A lysine on a helix of the target, a bacterial ABM domain-containing protein, holds out its positive charge to an aspartate of an antibody Fv. We compare variants of that Fv, numbering each chain sequentially. Every structure and every effect on binding here is computed, not measured.

Target: MIRLNVFIQVEKSCRDKVLDIARKLTECSLKEPGCVAYDIFESSTRPDVLMICETWKDADALSIHEQTAHFVSYVGKMKELSEMKLEKFNF

Starting design: VH: EVQLVQSGAEVKKPGESLKISCKGSGYTFTGIIFGWVRQMPGKGLEWMGIIDPFFDNERYSPSFQGQVTISADKSITTAYLQWSSLKASDTAMYYCARGLAGDKSFVLALWGQGTLVTVSS VL: DIVMTQTPLSSPVTLGQPASISCRSSQSLLDNDGITYLSWLQQRPGQPPRLLIYEVSNRDSGVPDRFSGSGAGTDFTLKISRVEAEDVGVYYCMQGLILPLTFGGGTKVEIK

Modelled complex:
Amino acid sequence: MIRLNVFIQVEKSCRDKVLDIARKLTECSLKEPGCVAYDIFESSTRPDVLMICETWKDADALSIHEQTAHFVSYVGKMKELSEMKLEKFNF
Amino acid sequence: EVQLVQSGAEVKKPGESLKISCKGSGYTFTGIIFGWVRQMPGKGLEWMGIIDPFFDNERYSPSFQGQVTISADKSITTAYLQWSSLKASDTAMYYCARGLAGDKSFVLALWGQGTLVTVSS
Amino acid sequence: DIVMTQTPLSSPVTLGQPASISCRSSQSLLDNDGITYLSWLQQRPGQPPRLLIYEVSNRDSGVPDRFSGSGAGTDFTLKISRVEAEDVGVYYCMQGLILPLTFGGGTKVEIK
């Protein structure tokens, strides 16, 4: 399986918009056959930090996810409004 | 306004290598995605692939996988399309296009002027 | 891959008369976000393609209101209410639902 931790650092003025986009991305991603887990988290101690946690069945499922309209569109919009950093783990 | 400026027309012989470029306007946007589209003389549009230089996330059309290399240099907001060995059948107009335009859905919203590549003996 | 089929291949039109272009996809272009990822491009002679319509019916900035898009699911239409000389060119539909992006074969609009 593949685990992704996506850390998002976002200024206060953009936080609600990024969070709204991330919620829509979560809803779409959970409907994909290869999605094992997907959710958006807010840091309880750092108001400018969000995190998306994802688990994908395999590399093919993740590749399909990255080809979808909702991935390309919503990740692109979030990248315009925030800083995003990825940690990837195989298990 | 953002513009896409492509490198100039090329006249080449079969077997030669070639690298053409597409540069975004003078400052960088996060979320820049470059697409490449081929148009053979008198024919329609063929999507070749895209690259997001920040995610190392190039994707190719099955028809072009292994035929070309798409790359980018994020420091100068430039995408590249290259051939290791040109064929006469590579004669075409090549367009770059931007894959995102703010609040729009995933579309090819901005287009470069095109690069004519002619490959002949 | 999603196949996009356009009709007609050529549409000769008298100035001031309407034109209608049909596009059909091999599967629904409706994503699970509720958006239908269908776009229309215009390519005037000797020019690069230009975005006209995105998400079925939304005109891009600077596109005249004589251009309209409609449709749902797998069947889509681009209409030009009154063809002007500057509308000569080739029109393409494109799906953006999933990679690889695919285009229709094009429809040439010309003045007769």
């Amino acid at each position: 399986m593949i685990r992704l931790n996506v850390f998002i650092q976002v200024e206060k003025s953009c936080r609600d918009k990024v969070l709204d986009i991330a919620r829509k991305l979560t809803e779409c991603s959970l409907k994909e056959p290869g999605c094992v887990a997907y959710d958006i988290f807010e840091s309880s101690t750092r108001p400018d930090v969000l995190m998306i946690c994802e688990t994908w069945k395999d590399a093919d499922a993740l590749s399909i996810h990255e080809q979808t309209a909702h991935f390309v569109s919503y990740v692109g919009k979030m990248k315009e409004l925030s800083e995003m950093k990825l940690e990837k783990f195989n298990f | 306004e953002v513009q896409l400026v492509q490198s100039g027309a090329e006249v080449k012989k079969p077997g030669e290598s070639l690298k053409i470029s597409c540069k975004g306007s003078g400052y960088t946007f996060t979320g820049i995605i470059f697409g490449w589209v081929r148009q053979m003389p008198g024919k329609g549009l063929e999507w070749m692939g895209i690259i997001d230089p920040f995610f190392d996330n190039e994707r190719y059309s099955p028809s072009f996988q292994g035929q070309v290399t798409i790359s980018a240099d994020k420091s100068i907001t430039t995408a590249y399309l290259q051939w290791s060995s040109l064929k006469a059948s590579d004669t075409a107009m090549y367009y770059c296009a931007r894959g995102l335009a703010g609040d729009k859905s995933f579309v090819l919203a901005l287009w470069g002027q095109g690069t004519l590549v002619t490959v002949s003996s | 891959d999603i196949v996009m089929t356009q009709t007609p291949l050529s549409s000769p039109v008298t100035l001031g008369q309407p034109a209608s272009i049909s596009c059909r996809s091999s599967q629904s272009l409706l994503d699970n976000d509720g958006i239908t990822y269908l776009s229309w491009l215009q390519q005037r002679p000797g020019q690069p393609p230009r975005l006209l319509i995105y998400e079925v019916s939304n005109r891009d900035s600077g596109v005249p209101d004589r251009f309209s898009g409609s449709g749902a699911g797998t069947d889509f239409t681009l209409k030009i209410s009154r063809v002007e000389a500057e509308d000569v060119g080739v029109y393409y539909c494109m799906q953006g639902l999933i990679l690889p992006l695919t285009f229709g074969g094009g429809t040439k609009v010309e003045i007769k």

That lysine is K79, and its partner is VH D52. VH also forms salt bridges with target E66 and E80, while VL lies along target Q67 to H70. Each trial is compared with the best variant so far, the working design.

Problem: VH G31 grazes target G76 and K79, VH F55 has no stable contact, and VL D31 hydrogen-bonds to target H70. Does VH G31Y + VH F55Y + VL D31G improve binding?

Solution: No, predicted binding is far worse. The Fv cannot be placed reliably, and we cannot separate the effect of larger VH side chains from that of removing the H70 bond.

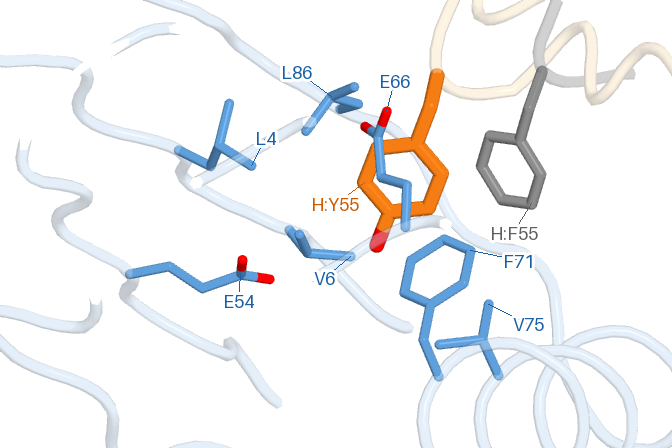
VH F55Y, old side chain gray and new orange, with target L4, V6, E54, E66, F71, V75 and L86 in blue. The close-ups each come from a single predicted structure, whose polar contacts are dashed; the text follows the consensus of the predictions, so the two can differ.

Problem: VL L97, in CDR-L3, shares a backbone hydrogen bond with target A69. If we introduce VL L97V, should we expect improvement?

Solution: Yes, improvement is expected, and this becomes the working design. The backbone bond stays, while VH S105, VH F106 and VL N32 gain contacts with target S73, T68 and H70, respectively. The shorter side chain may let neighbouring loops settle closer.

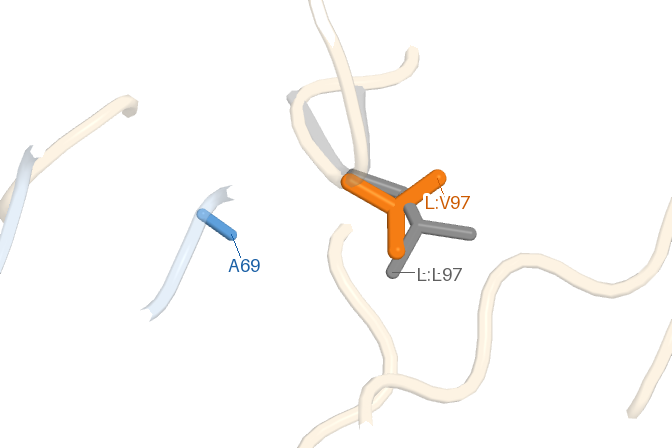
VL L97V beside target A69.

Problem: VH D52, in CDR-H2, rests against target K79 in a salt bridge. Can you tell whether VH D52K damages the interface?

Solution: Yes, binding likely suffers badly, and no dependable complex emerges. Facing one lysine with another probably turns attraction into repulsion.

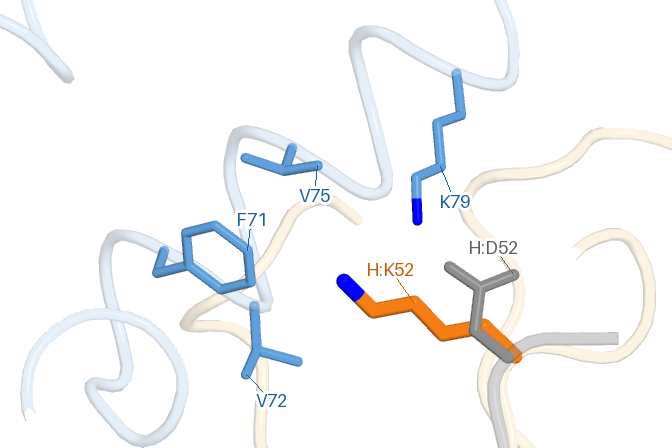
VH D52K, overlaid on the earlier pose, with target F71, V72, V75 and K79.

Problem: VH F55 now leans on target K79, and VL V97 bonds to the backbone of target A69. Can VH F55V + VL V97Y out-bind the working design?

Solution: No, it is predicted to fall far short, with its placement uncertain. Valine may cover K79 poorly, or tyrosine may crowd CDR-L3.

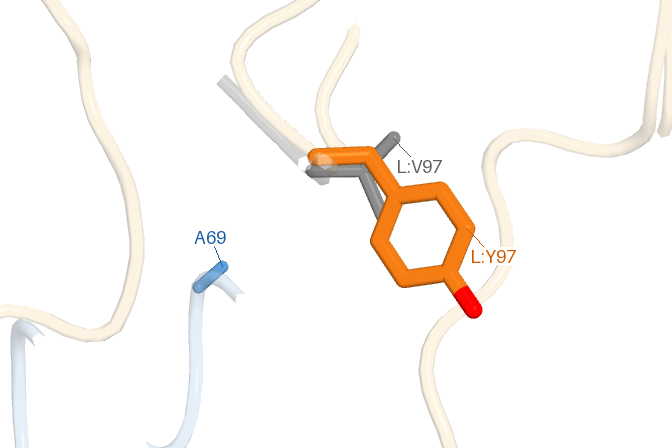
VL V97Y beside target A69.

Problem: VH F54, in CDR-H2, only brushes target K79, while VL L99 lies against target Q67, their backbones hydrogen-bonded. How would VH F54Y + VL L99T change engagement?

Solution: It strengthens predicted engagement, and both mutations carry forward. VH Y54 presses on K79 and bonds to the backbone of target M84, and VL T99 adds a hydrogen bond to Q67. CDR-H3 trades contacts, reaching target K77 and E80 but leaving T68. Either new hydroxyl could contribute.

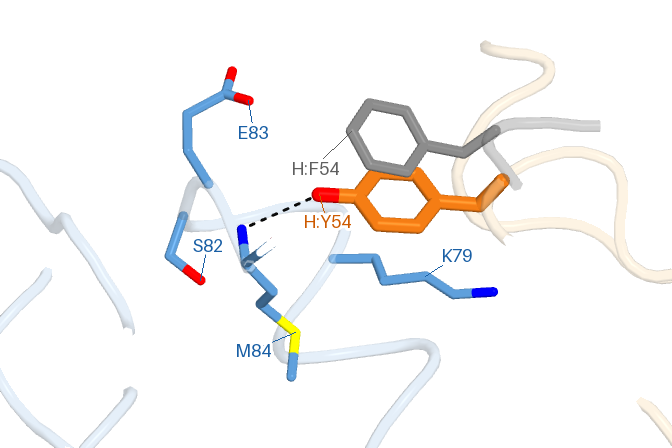
VH F54Y with target K79, S82, E83 and M84.

Problem: VL G96, in CDR-L3, scarcely reaches target A69. Does VL G96L improve binding?

Solution: No, modelled binding is much worse, with no trustworthy arrangement. So light a contact explains little, though the loop may need glycine's small size or flexibility.

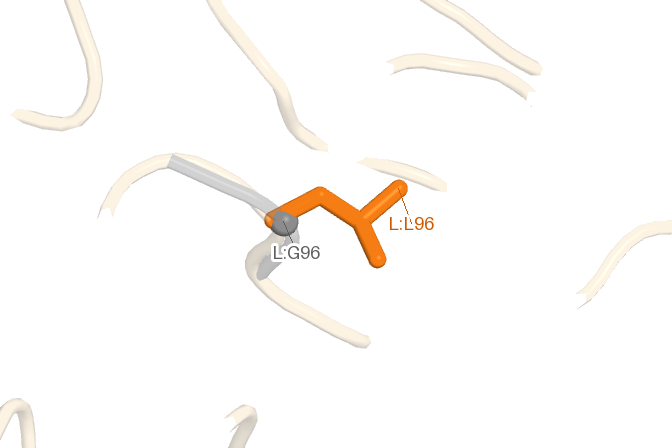
VL G96L, overlaid on the earlier pose, with no target residue near enough to draw.

Problem: VH Y54 touches target K79 and bonds to the M84 backbone. If we introduce VH Y54H, should we expect improvement?

Solution: No, expect a steep decline. Histidine merely skims K79, the M84 bond disappears, and packing is lost elsewhere at target V72 and T68. The smaller ring is probably too short to span helix and strand.

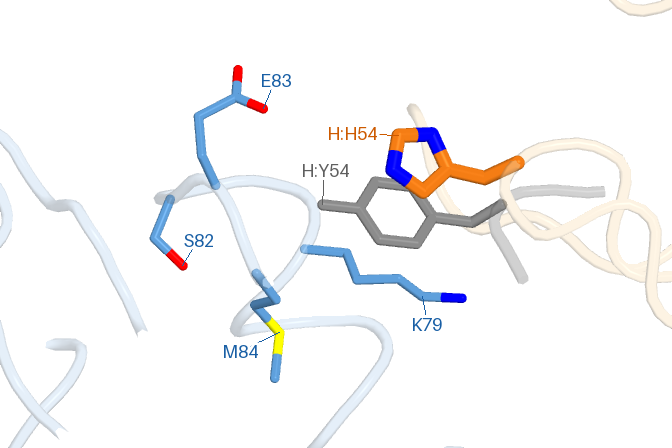
VH Y54H with target K79, S82, E83 and M84.

Problem: VH T30, in CDR-H1, grazes target K79, and VL Y37, in CDR-L1, covers target A69. Can you tell whether VH T30A + VL Y37L damages the interface?

Solution: Yes, binding likely suffers greatly, and the complex is unresolved. Losing the broad ring over A69 is a plausible cause, but neither mutation is tested alone.

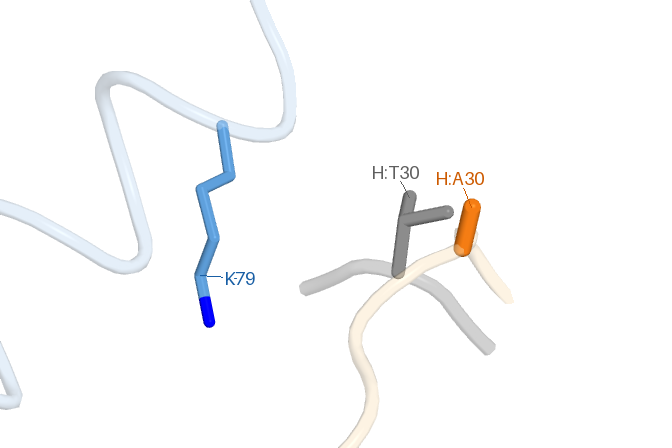
VH T30A, overlaid on the earlier pose, with target K79.

Problem: VL I98, in CDR-L3, nestles against target Q67 and T68. Can VL I98V out-bind the working design?

Solution: No, it falls far short in the prediction, finding no settled position. Valine is only a methyl group smaller, which suggests that this spot needs isoleucine's full reach.

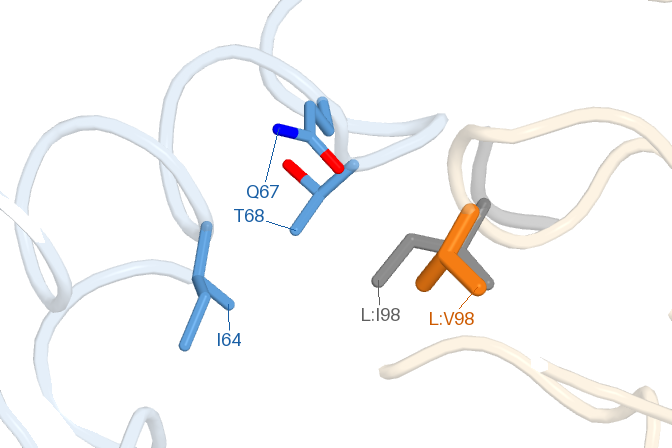
VL I98V with target I64, Q67 and T68.

Problem: Consider again VH Y54, lying on target K79 and bonded to the M84 backbone. How would VH Y54F change engagement?

Solution: It sharply weakens computed engagement, leaving the binding mode unclear. Only the hydroxyl is removed, so its bond to M84 probably matters, and tyrosine likely drives the earlier paired gain.

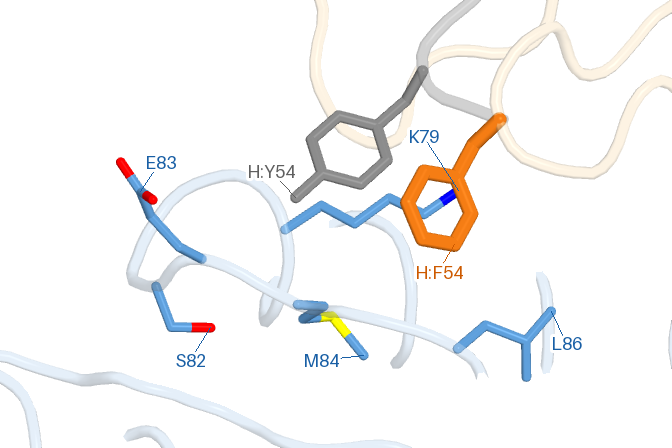
VH Y54F with target K79, S82, E83, M84 and L86.

Problem: VH G102, in CDR-H3, hydrogen-bonds through its backbone to target E80. Does VH G102S improve binding?

Solution: Yes, predicted binding improves, and serine joins the working design. It both bonds to and rests against E80. A small hydrogen-bond donor plausibly suits that carboxylate without crowding it.

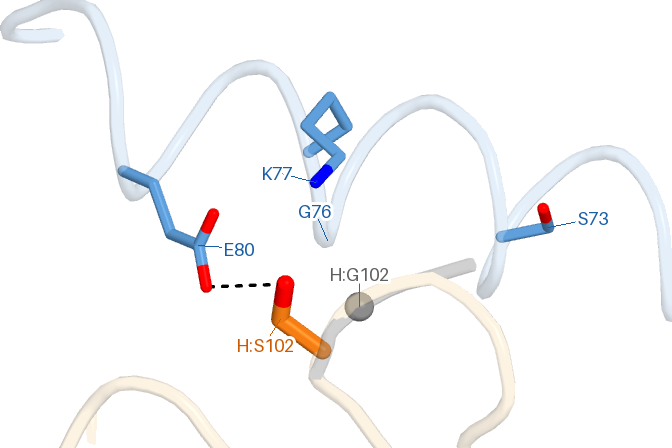
VH G102S with target S73, G76, K77 and E80.

Problem: VH D52 pairs with the charge of target K79, while VH S105, in CDR-H3, hardly meets target V72. If we introduce VH D52M + VH S105D, should we expect improvement?

Solution: No, expect a large decline, with no credible docking. Methionine, like lysine before it, cannot keep the salt bridge, although a new charge near nonpolar V72 may also cost something.

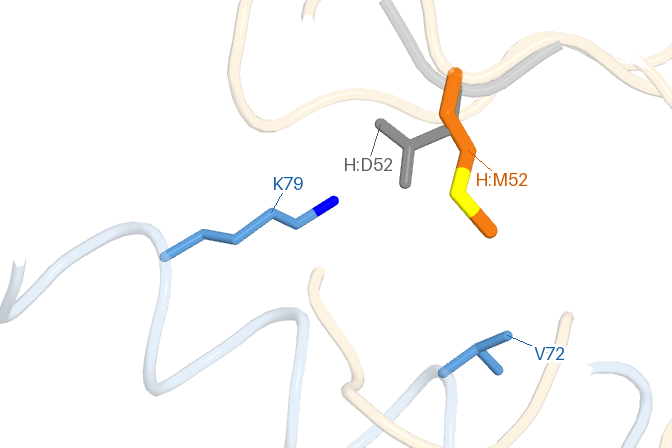
VH D52M, overlaid on the earlier pose, with target V72 and K79.

Problem: VL D31, in CDR-L1, sits against target H70 and bonds to its side chain and backbone. Can you tell whether VL D31G alone damages the interface?

Solution: Yes, binding likely suffers. Glycine makes no lasting contact, and VH R59 lets go of target S63 and Q67. New bonds to target K31, S73 and Y74 apparently cannot replace the hold on H70.

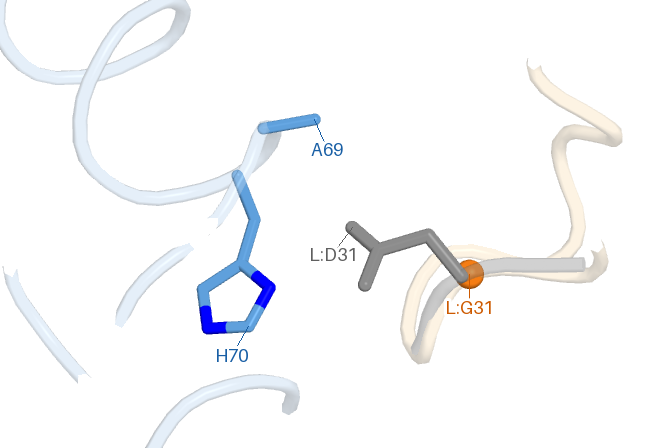
VL D31G with target A69 and H70.

Problem: VH F106, in CDR-H3, lies across target A69 and V72. Can VH F106R out-bind the working design?

Solution: No, it is expected to fall far short, and its position is indeterminate. These nonpolar side chains probably suit an aromatic ring while offering arginine's charge no partner.

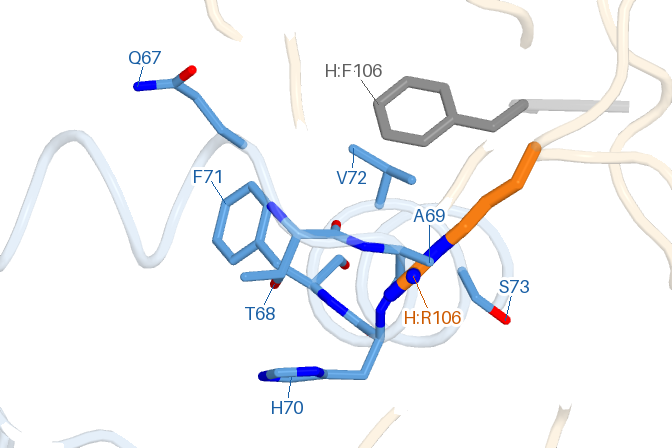
VH F106R, overlaid on the earlier pose, with target Q67 through S73.

Problem: In CDR-H1, VH G31 brushes target K79 and VH I33 touches target V72, while VL T99 bonds to target Q67. How would VH G31H + VH I33D + VL T99L change engagement?

Solution: It strengthens modelled engagement, and all three mutations are kept. VH H31 bonds to the K79 backbone and contacts K79 and target E80, while VH D33 forms a salt bridge with K79. VL L99 gives up threonine's extra bond but keeps the backbone bond and packing. VH Y54 and F55 close onto target M84, and VH R59 exchanges its salt bridge with target E66 for a bond to that residue's backbone. Fuller enclosure of K79 may explain the gain, but no mutation is isolated.

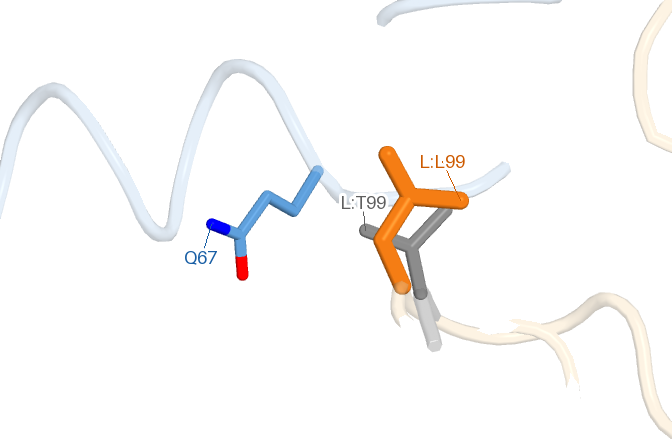
VL T99L beside target Q67.

Problem: VL D33, in CDR-L1, rests on target H70. Does VL D33L improve binding?

Solution: No, predicted binding is far worse. Leucine touches target C28, H70 and Y74, but nearby VL D31 loses its grip on H70. The added packing seems to displace more valuable hydrogen bonds.

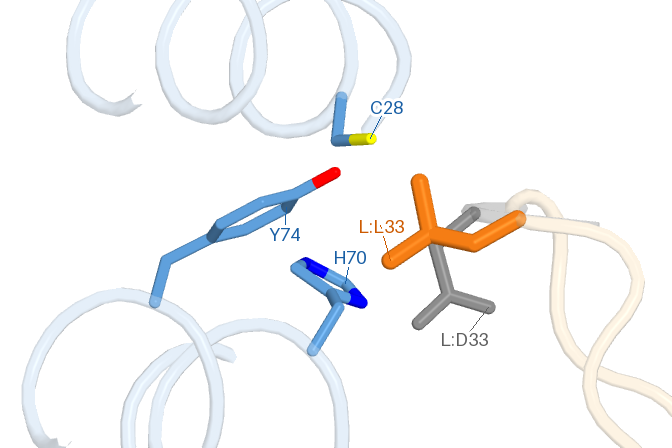
VL D33L with target C28, H70 and Y74.

The best design of the series carries VH G31H + VH I33D + VH F54Y + VH G102S + VL L97V, with VL 99 back at leucine. It is predicted to bind far better than the start, through a confidently modelled interface.

Final design: VH: EVQLVQSGAEVKKPGESLKISCKGSGYTFTHIDFGWVRQMPGKGLEWMGIIDPYFDNERYSPSFQGQVTISADKSITTAYLQWSSLKASDTAMYYCARGLASDKSFVLALWGQGTLVTVSS VL: DIVMTQTPLSSPVTLGQPASISCRSSQSLLDNDGITYLSWLQQRPGQPPRLLIYEVSNRDSGVPDRFSGSGAGTDFTLKISRVEAEDVGVYYCMQGVILPLTFGGGTKVEIK

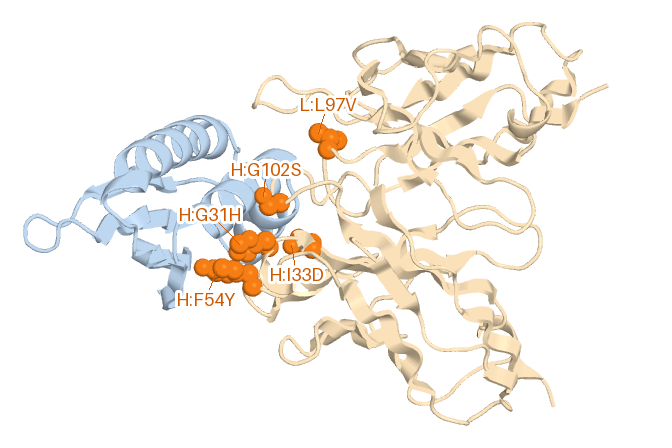
The final complex, target pale blue and binder pale orange, with side chains that differ from the start as orange spheres.

What, then, does this target want? The predictions favor surrounding target K79 with acids at VH 33 and 52, histidine at VH 31 and aromatic rings at VH 54 and 55, although VH 31, 33 and 55 are varied only in combination. Tyrosine is preferred at VH 54, where it reaches the target M84 backbone. In CDR-H3, they favor serine at VH 102 for target E80 and phenylalanine at VH 106 over target A69 and V72.

In VL, they favor aspartates at 31 and 33 beside target H70, and tentatively tyrosine at 37. CDR-L3 fares best with compact G96 and V97 followed by I98 and L99, its backbone bonded to target Q67 and A69. They disfavor positive charge facing K79 or the nonpolar patch, bulk at VL 96, shortening VL I98, and hydrophobic contact gained at the expense of the bonds to H70.